The target is a leucine-rich repeat protein from Plasmodium.

Target sequence: MAHEEDAERSLTTKYILMTELLKGNQLEGKKLKLKACAPGTKEPIDPIDHDVIEQFCDALKRNTSFNGYLDISYNDLNETCLFHILCTVYESKNIIGLNLRGNKITSMLFNKILLILESNNFEYINVQNTELNNQQIKNIIFCSLNKRVKFIKLPFLNLDTFHFLVEYLHDNNSLEKLHFFMSYSHQMNSSRTQDDENITNNFENYVHNLKNALKEFLDVIENKENVKDVKCEIDFHDQEVDEMVCFIHAACERHRRMEEDGQGLRDNRMHISSTEKMLLLMPDIDGRNKHIEKFEKEVPVTFDKDVISFLQKMLP

Starting minibinder sequence: SEEAKRRLREELEEEIREIRRANKKELRELRGASDAELAKVMLPAYYKIYAVYRIGRENGLDLDVEDD

The predicted pose of the binder on its target:
Amino acid sequence: MAHEEDAERSLTTKYILMTELLKGNQLEGKKLKLKACAPGTKEPIDPIDHDVIEQFCDALKRNTSFNGYLDISYNDLNETCLFHILCTVYESKNIIGLNLRGNKITSMLFNKILLILESNNFEYINVQNTELNNQQIKNIIFCSLNKRVKFIKLPFLNLDTFHFLVEYLHDNNSLEKLHFFMSYSHQMNSSRTQDDENITNNFENYVHNLKNALKEFLDVIENKENVKDVKCEIDFHDQEVDEMVCFIHAACERHRRMEEDGQGLRDNRMHISSTEKMLLLMPDIDGRNKHIEKFEKEVPVTFDKDVISFLQKMLP
Amino acid sequence: SEEAKRRLREELEEEIREIRRANKKELRELRGASDAELAKVMLPAYYKIYAVYRIGRENGLDLDVEDD
Repeated sequence: MAHEEDAERSLTTKYILMTELLKGNQLEGKKLKLKACAPGTKEPIDPIDHDVIEQFCDALKRNTSFNGYLDISYNDLNETCLFHILCTVYESKNIIGLNLRGNKITSMLFNKILLILESNNFEYINVQNTELNNQQIKNIIFCSLNKRVKFIKLPFLNLDTFHFLVEYLHDNNSLEKLHFFMSYSHQMNSSRTQDDENITNNFENYVHNLKNALKEFLDVIENKENVKDVKCEIDFHDQEVDEMVCFIHAACERHRRMEEDGQGLRDNRMHISSTEKMLLLMPDIDGRNKHIEKFEKEVPVTFDKDVISFLQKMLP
Repeated sequence: SEEAKRRLREELEEEIREIRRANKKELRELRGASDAELAKVMLPAYYKIYAVYRIGRENGLDLDVEDD
């Protein structure tokens, strides 16, 4: 593992150490890793003193040689401290990526994040688990794609927001990695306070609409050779959804191989439509059943015994 | 119980990394493969990873496997 000390240090100690590394210009690598590292607890052991954050921000502002990412995931900073960090990132311009996963983002903080995306030359943004609403997520998508951000990590998307993402990908040629989540339960919760109860609120209609959106997404990804990695995490199991996601992964693998194999040599073979690809993956009804039975033997999807055995092996 | 959950999280996340590593090795043996051929190789790994995440959720764990 990379660093045993990171696993055992308090967040306050991480900030103090990082501040000294910034002052001494002793940073190596591309990431200032200040992620909270107390596994098994949801709360920081102690809150970070305002003065510690100020010293960090001052050191960060003064350092002009570091160009990289700031990872402050799960810091649980109060609004004032987080705003100070965001202002520092905005002013320094040397930070080109920001991991905000697990922080509560207020409207004031969100506006500052948009200003950073608009004005800085960012290549990485992670806003997972930040309690952003759907319009705020759309704004992040729009700004990030227009400003040619390369690595975008998004929280749970409702179907409308996913369609927005797909629409704006058509003209993007800079995105390299995309990570997001889709959840029926999250879709239902986000719609609960609105009058959207009918078609998109039941599971069968959700899955149908998701399949249609994924077909469009696959068509876009196939034609975007810059896209090298897509992680679409879905909290339920449906054979067609799973196969479409794997086809998206396969397209990304092909894009990676094209980059590795021949910087000038491209595979110009005919494009195969999404329908043709589904036919190649889904044999006839009889073959399909045999294929499913084979995978079920090899995959622990139906694994009551395996779950128990697996847990027993992991507990001392 | 919290120590047991921490150990379970570590084992589940390492299992995901092992599944991904094994799948990458299998993919390296497929030269000139079509997207359909690649997807067929990826599908078992996808199911295994889904199962690992499901075990995590059933035990109150939100797994976080970093990109490397």

The structures and binding effects described here all came from computational prediction, and none was measured.

The first design swapped the binder's leucine 27 to aspartate, and its predicted affinity for the target was lower than that of the starting sequence, the initial incumbent. Leu27, in helix 1, had made a backbone hydrogen bond to the target's Arg257. Aspartate might seem a natural partner for arginine, but a backbone bond depends on where the main chain sits, and aspartate supports a helix less well than leucine. The variant could not be placed reliably on the target, so a disturbed helix is only a possible explanation.

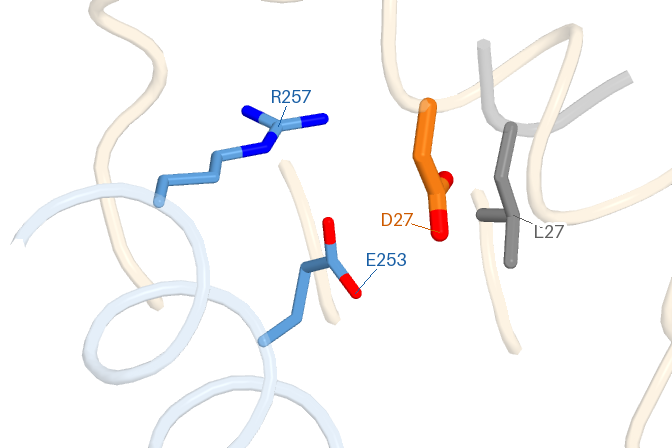
Leucine 27 to aspartate, with the old side chain in gray, the new one in orange, and the target's Glu253 and Arg257 in blue. Here and below, any dashes link polar atoms that lie close in one sampled model; the description keeps to bonds found in a majority of the models.

Computed against the same incumbent, leucine 27 to glutamine was strongly negative for binding. Again no dependable arrangement emerged, leaving the fate of the bond to the target's Arg257 unknown. Glutamine is neutral and comfortable in helices, so neither charge nor helix preference could account for both results. Both swaps replaced a hydrophobic side chain with a polar one, which suggests that leucine helped hold this part of the binder in shape.

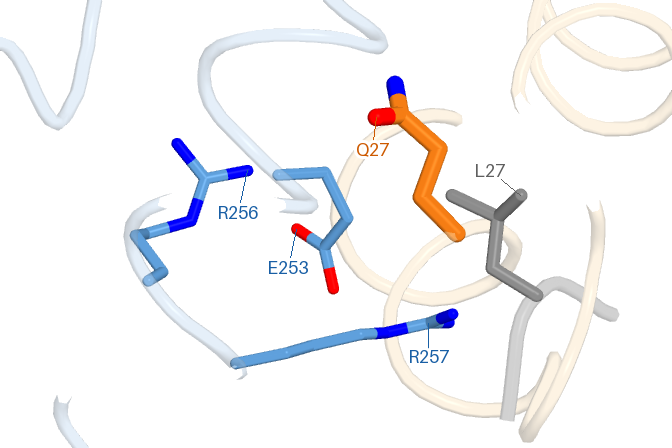
Leucine 27 to glutamine, shown with the target's Glu253, Arg256 and Arg257.

Predicted binding worsened with aspartate 35 to serine. In helix 2 of the binder, Asp35 had formed salt bridges with the target's Arg254 and Lys277 and rested against Phe247 and Ala250, although it also lay near the negatively charged Glu222. Serine would relieve that repulsion but cannot form a salt bridge. The new complex was too uncertain to read, but the attraction given up probably outweighed the repulsion removed. Asp35 stayed.

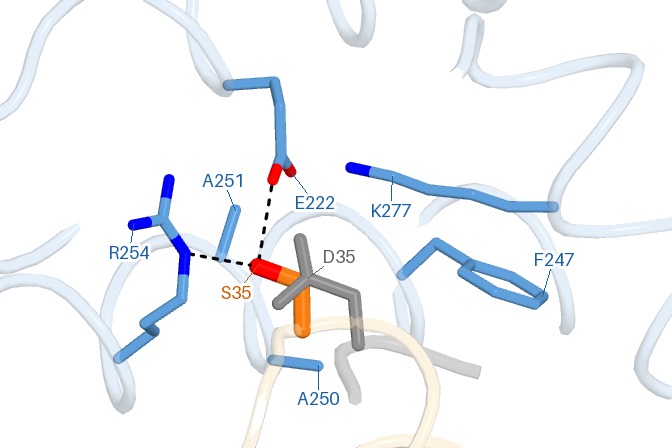
Aspartate 35 to serine, among the target's Glu222, Phe247, Ala250, Arg254 and Lys277.

Swapping arginine 9 to glutamine stabilized the modelled complex. Arg9, in helix 1, had no consistent partner on the target, and Gln9 only grazed the target's Ala38 and Pro39. The binder shifted, however: its Tyr47 gained a hydrogen bond to the target's Asp242, its Asp64 settled against the target's Arg101, and its Lys48 left the target's Val299. The benefit may have come from this repositioning more than from anything glutamine touched. This design became the incumbent, and Gln9 was carried forward.

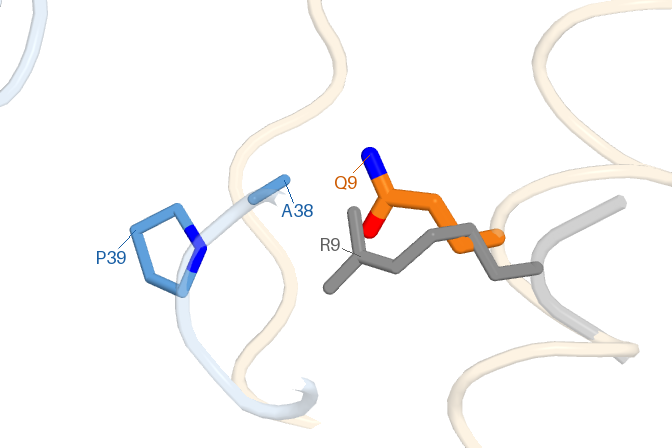
Arginine 9 to glutamine, beside the target's Ala38 and Pro39.

Introducing aspartate 62 to tyrosine brought a steep decline in predicted binding. In the incumbent, this binder loop residue formed a salt bridge with the target's Arg101, hydrogen-bonded to Tyr74 and Asn129, and lay against Pro39. A compact carboxylate suits such a cluster of hydrogen-bond donors, whereas tyrosine is uncharged and much larger. The variant had no trustworthy placement, but disruption of this polar network is a reasonable inference. The swap was dropped.

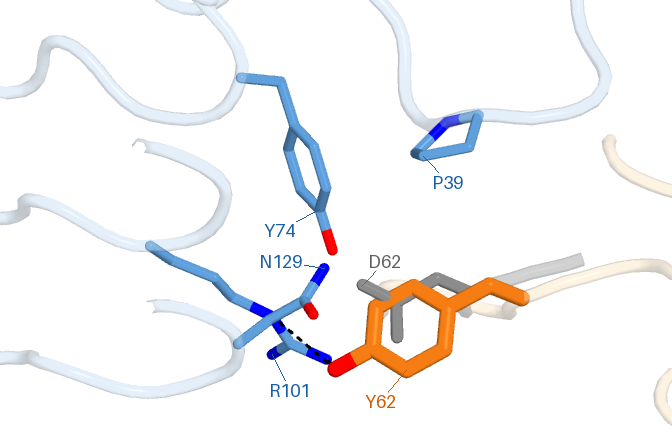
Aspartate 62 to tyrosine, with the target's Pro39, Tyr74, Arg101 and Asn129.

The design carrying aspartate 64 to glutamate had far lower predicted affinity than the incumbent. Asp64, in the same binder loop, had made salt bridges with the target's Lys35 and Arg101. Glutamate keeps the charge and adds just one methylene group, so charge alone was evidently not enough. The shorter side chain may have held its carboxylate at a more suitable distance, although the variant's position was too doubtful to confirm this. A swap that looks conservative can still be costly.

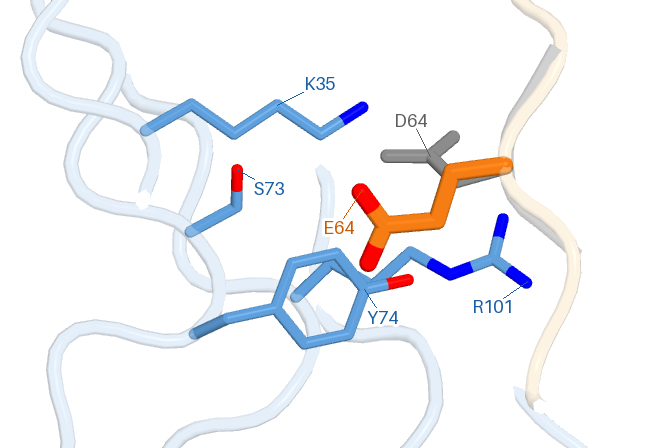
Aspartate 64 to glutamate, overlaid on the incumbent's pose, with the target's Lys35, Ser73, Tyr74 and Arg101.

Set against the incumbent, methionine 42 to serine was computed to be negative for binding. Met42 had reached from the binder's helix 2 to lie across His249, Ala250 and Glu253 on a target helix, while Ser42 merely brushed Cys246. The binder moved and gained salt bridges, from its Arg20 to the target's Glu233 and from its Arg31 to the target's Asp261. These apparently did not repay the loss of a long, flexible, nonpolar side chain, and Met42 was kept.

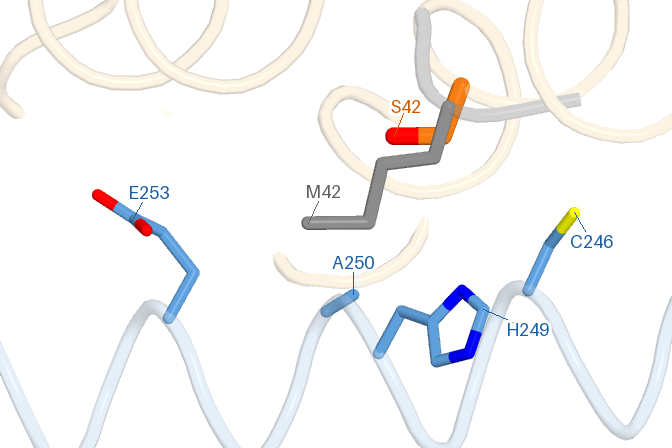
Methionine 42 to serine, facing the target's Cys246, His249, Ala250 and Glu253.

With lysine 48 to glutamine, modelled binding worsened. Lys48, in helix 2, had lacked a lasting target contact since Gln9 was adopted. Gln48 made only glancing contact with the target's His291 and Phe295, and the binder changed position. These contacts did not explain the decline, and the incumbent stood.

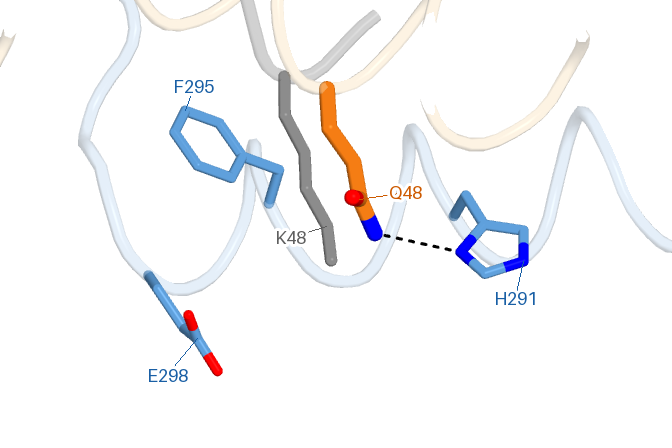
Lysine 48 to glutamine, shown with the target's His291, Phe295 and Glu298.

The swap of arginine 54 to leucine destabilized the predicted complex. Arg54, also in helix 2, had no regular contact with the target, whereas Leu54 pressed against the target's His291 and Phe295 in a shifted arrangement. New hydrophobic contact therefore did not guarantee a better design. Like the swap at position 48, this one removed a positive charge and met the same target patch, so either the lost charge or the displacement might have been responsible. It was not kept.

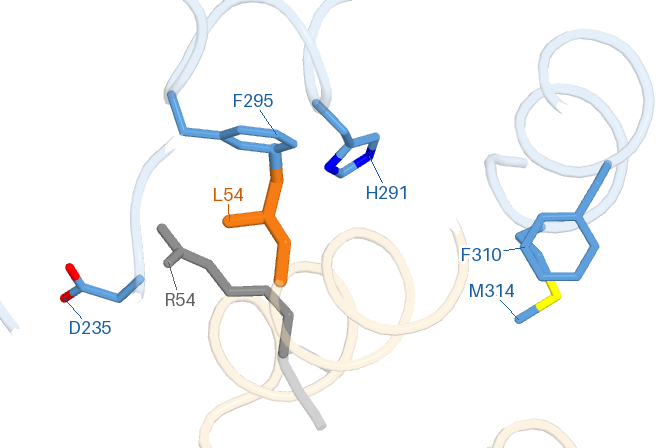
Arginine 54 to leucine, with the target's Asp235, His291, Phe295, Phe310 and Met314.

Introducing tyrosine 50 to arginine gave an improvement in predicted binding. Tyr50, in helix 2, had leaned on the target's Asp235 and His237. Arg50 stayed against His237, hydrogen-bonded to it and to the backbone of Phe236, and formed a salt bridge with Asp242. Arginine's long chain ends in a positively charged group rich in hydrogen-bond donors, which plausibly suited this acidic stretch better than an aromatic ring did. The design with Gln9 and Arg50 became the incumbent.

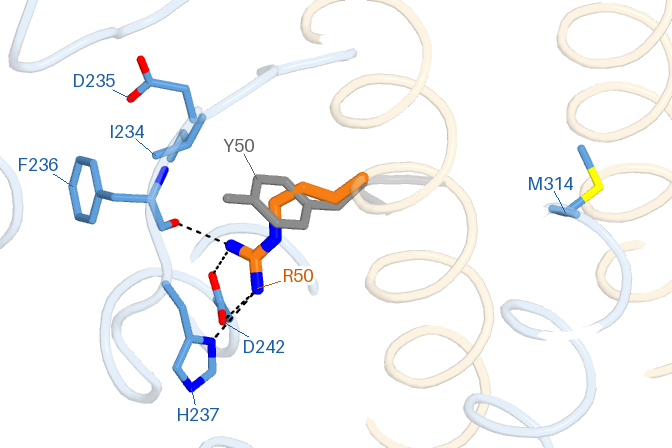
Tyrosine 50 to arginine, beside the target's Asp235, Phe236, His237 and Asp242.

The design that added tyrosine 47 to arginine had far higher predicted affinity than the incumbent. Tyr47, about a helical turn from Arg50, had been resting on the target's His237 and Asp242. Arg47 instead formed a salt bridge with Asp242 and a hydrogen bond to Gln239. The binder also resettled, bringing its Arg50 against the target's Asp235 and Phe236, and its Tyr53 against the target's Phe181. The gain probably reflected both the charge pairing and this closer fit nearby. The new incumbent carried Gln9, Arg47 and Arg50.

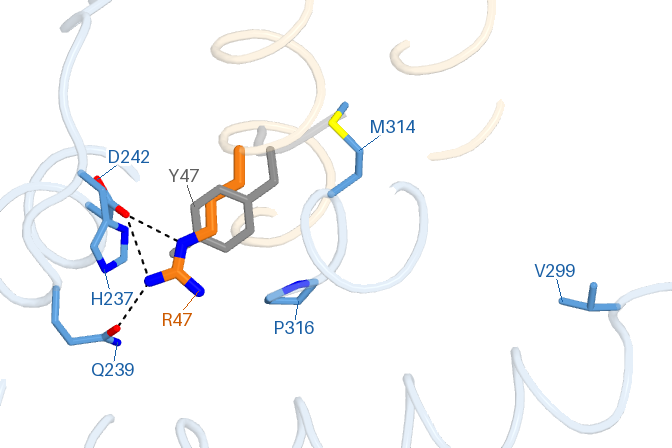
Tyrosine 47 to arginine, with target residues including His237, Gln239 and Asp242.

Compared with that incumbent, tyrosine 46 to phenylalanine was essentially flat for computed binding. Tyr46, in helix 2, had covered the target's Asp242, Val245 and Cys246. Phe46 kept those contacts and also reached His249. Since the two side chains differ only by a hydroxyl group, the ring appeared to do the useful work. With no clear advantage to the swap, Tyr46 remained.

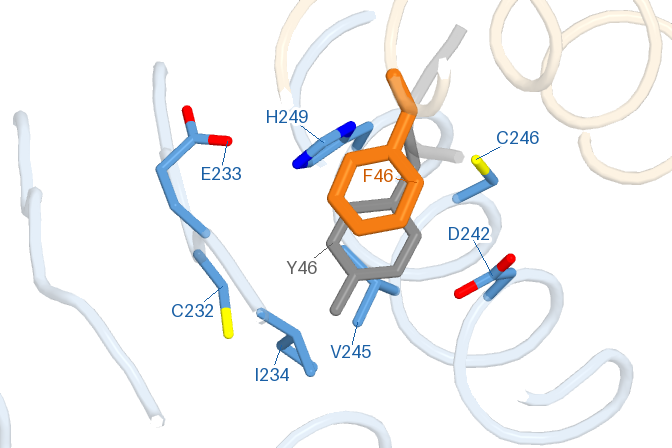
Tyrosine 46 to phenylalanine, against the target's Asp242, Val245, Cys246 and His249.

Predicted binding held about level with leucine 38 to phenylalanine. Leu38, in helix 2, had sat against the target's Ala250 and Glu253, and the larger Phe38 retained both while extending to Arg257. The binder shifted, and its Arg6 met the target's Thr41. The site seemed to have room for either hydrophobic side chain without rewarding the extra bulk, and the incumbent was unchanged.

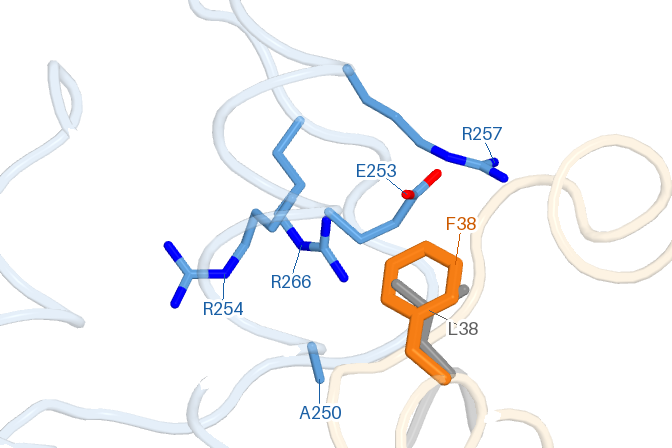
Leucine 38 to phenylalanine, near the target's Ala250, Glu253, Arg254 and Arg257.

Swapping arginine 57 to proline greatly destabilized the modelled complex. Arg57, in helix 2, had only skimmed the target's Phe156 and Asp235, and Pro57 made no persistent contact. As the binder moved, its Arg6 met the target's Thr41, its Arg50 traded packing against the target's Asp235 and Phe236 for Ile234, and its Asp67 lost a salt bridge to the target's Lys153. Proline lacks the backbone amide hydrogen that a helix uses, so it probably distorted helix 2 and disturbed contacts on either side. The swap was discarded.

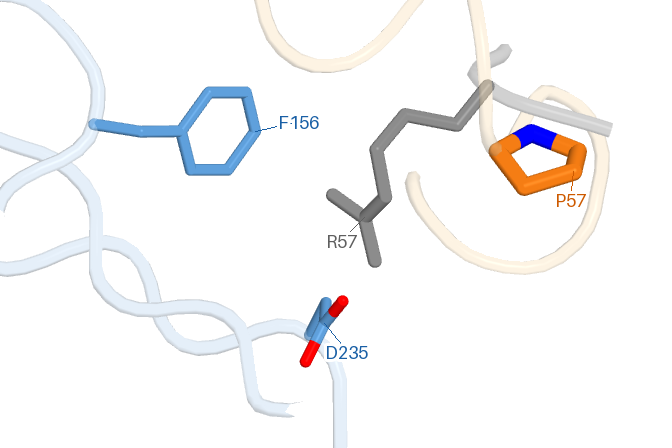
Arginine 57 to proline, with the target's Phe156 and Asp235.

The best design overall combined arginine 9 to glutamine, tyrosine 47 to arginine and tyrosine 50 to arginine. Its predicted binding was far better than that of the starting sequence, and its interface was modelled with confidence.

Final sequence: SEEAKRRLQEELEEEIREIRRANKKELRELRGASDAELAKVMLPAYRKIRAVYRIGRENGLDLDVEDD

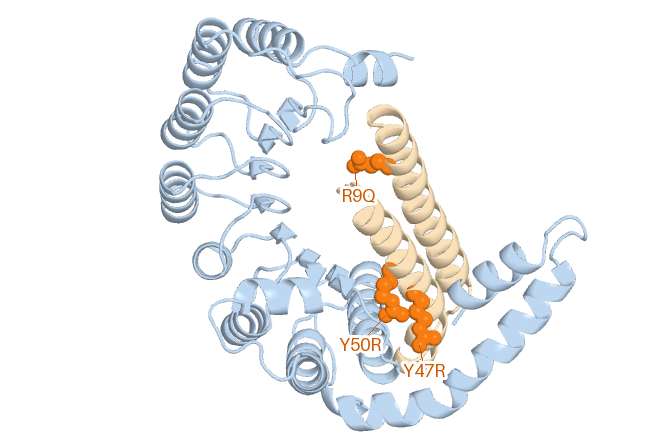
The whole final complex, with the target in pale blue, the binder in pale orange, and the changed side chains Gln9, Arg47 and Arg50 as orange spheres.

For this target, the predictions favor a binder whose helix 2 presents a hydrophobic strip with charged residues at either end. At one end, arginines at binder positions 47 and 50 outdo tyrosines, pairing with the target's Asp242 and hydrogen-bonding to its neighbors. At the other, an aspartate at 35 meets the target's Arg254 and Lys277. Between them, the favored side chains are leucine or phenylalanine at 38, a long nonpolar one such as methionine at 42, and an aromatic ring at 46. In the binder's loop, aspartates at 62 and 64 suit the patch around the target's Lys35 and Arg101. In helix 1, leucine is preferred at 27, and glutamine over arginine at 9.

The predictions argue against polar replacements for the binder's Leu27, serine at 35 or 42, larger side chains at 62 or 64 (even glutamate at 64), and proline at 57. They also favor keeping Lys48 and Arg54, whose replacement was costly even though neither had a steady partner on the target.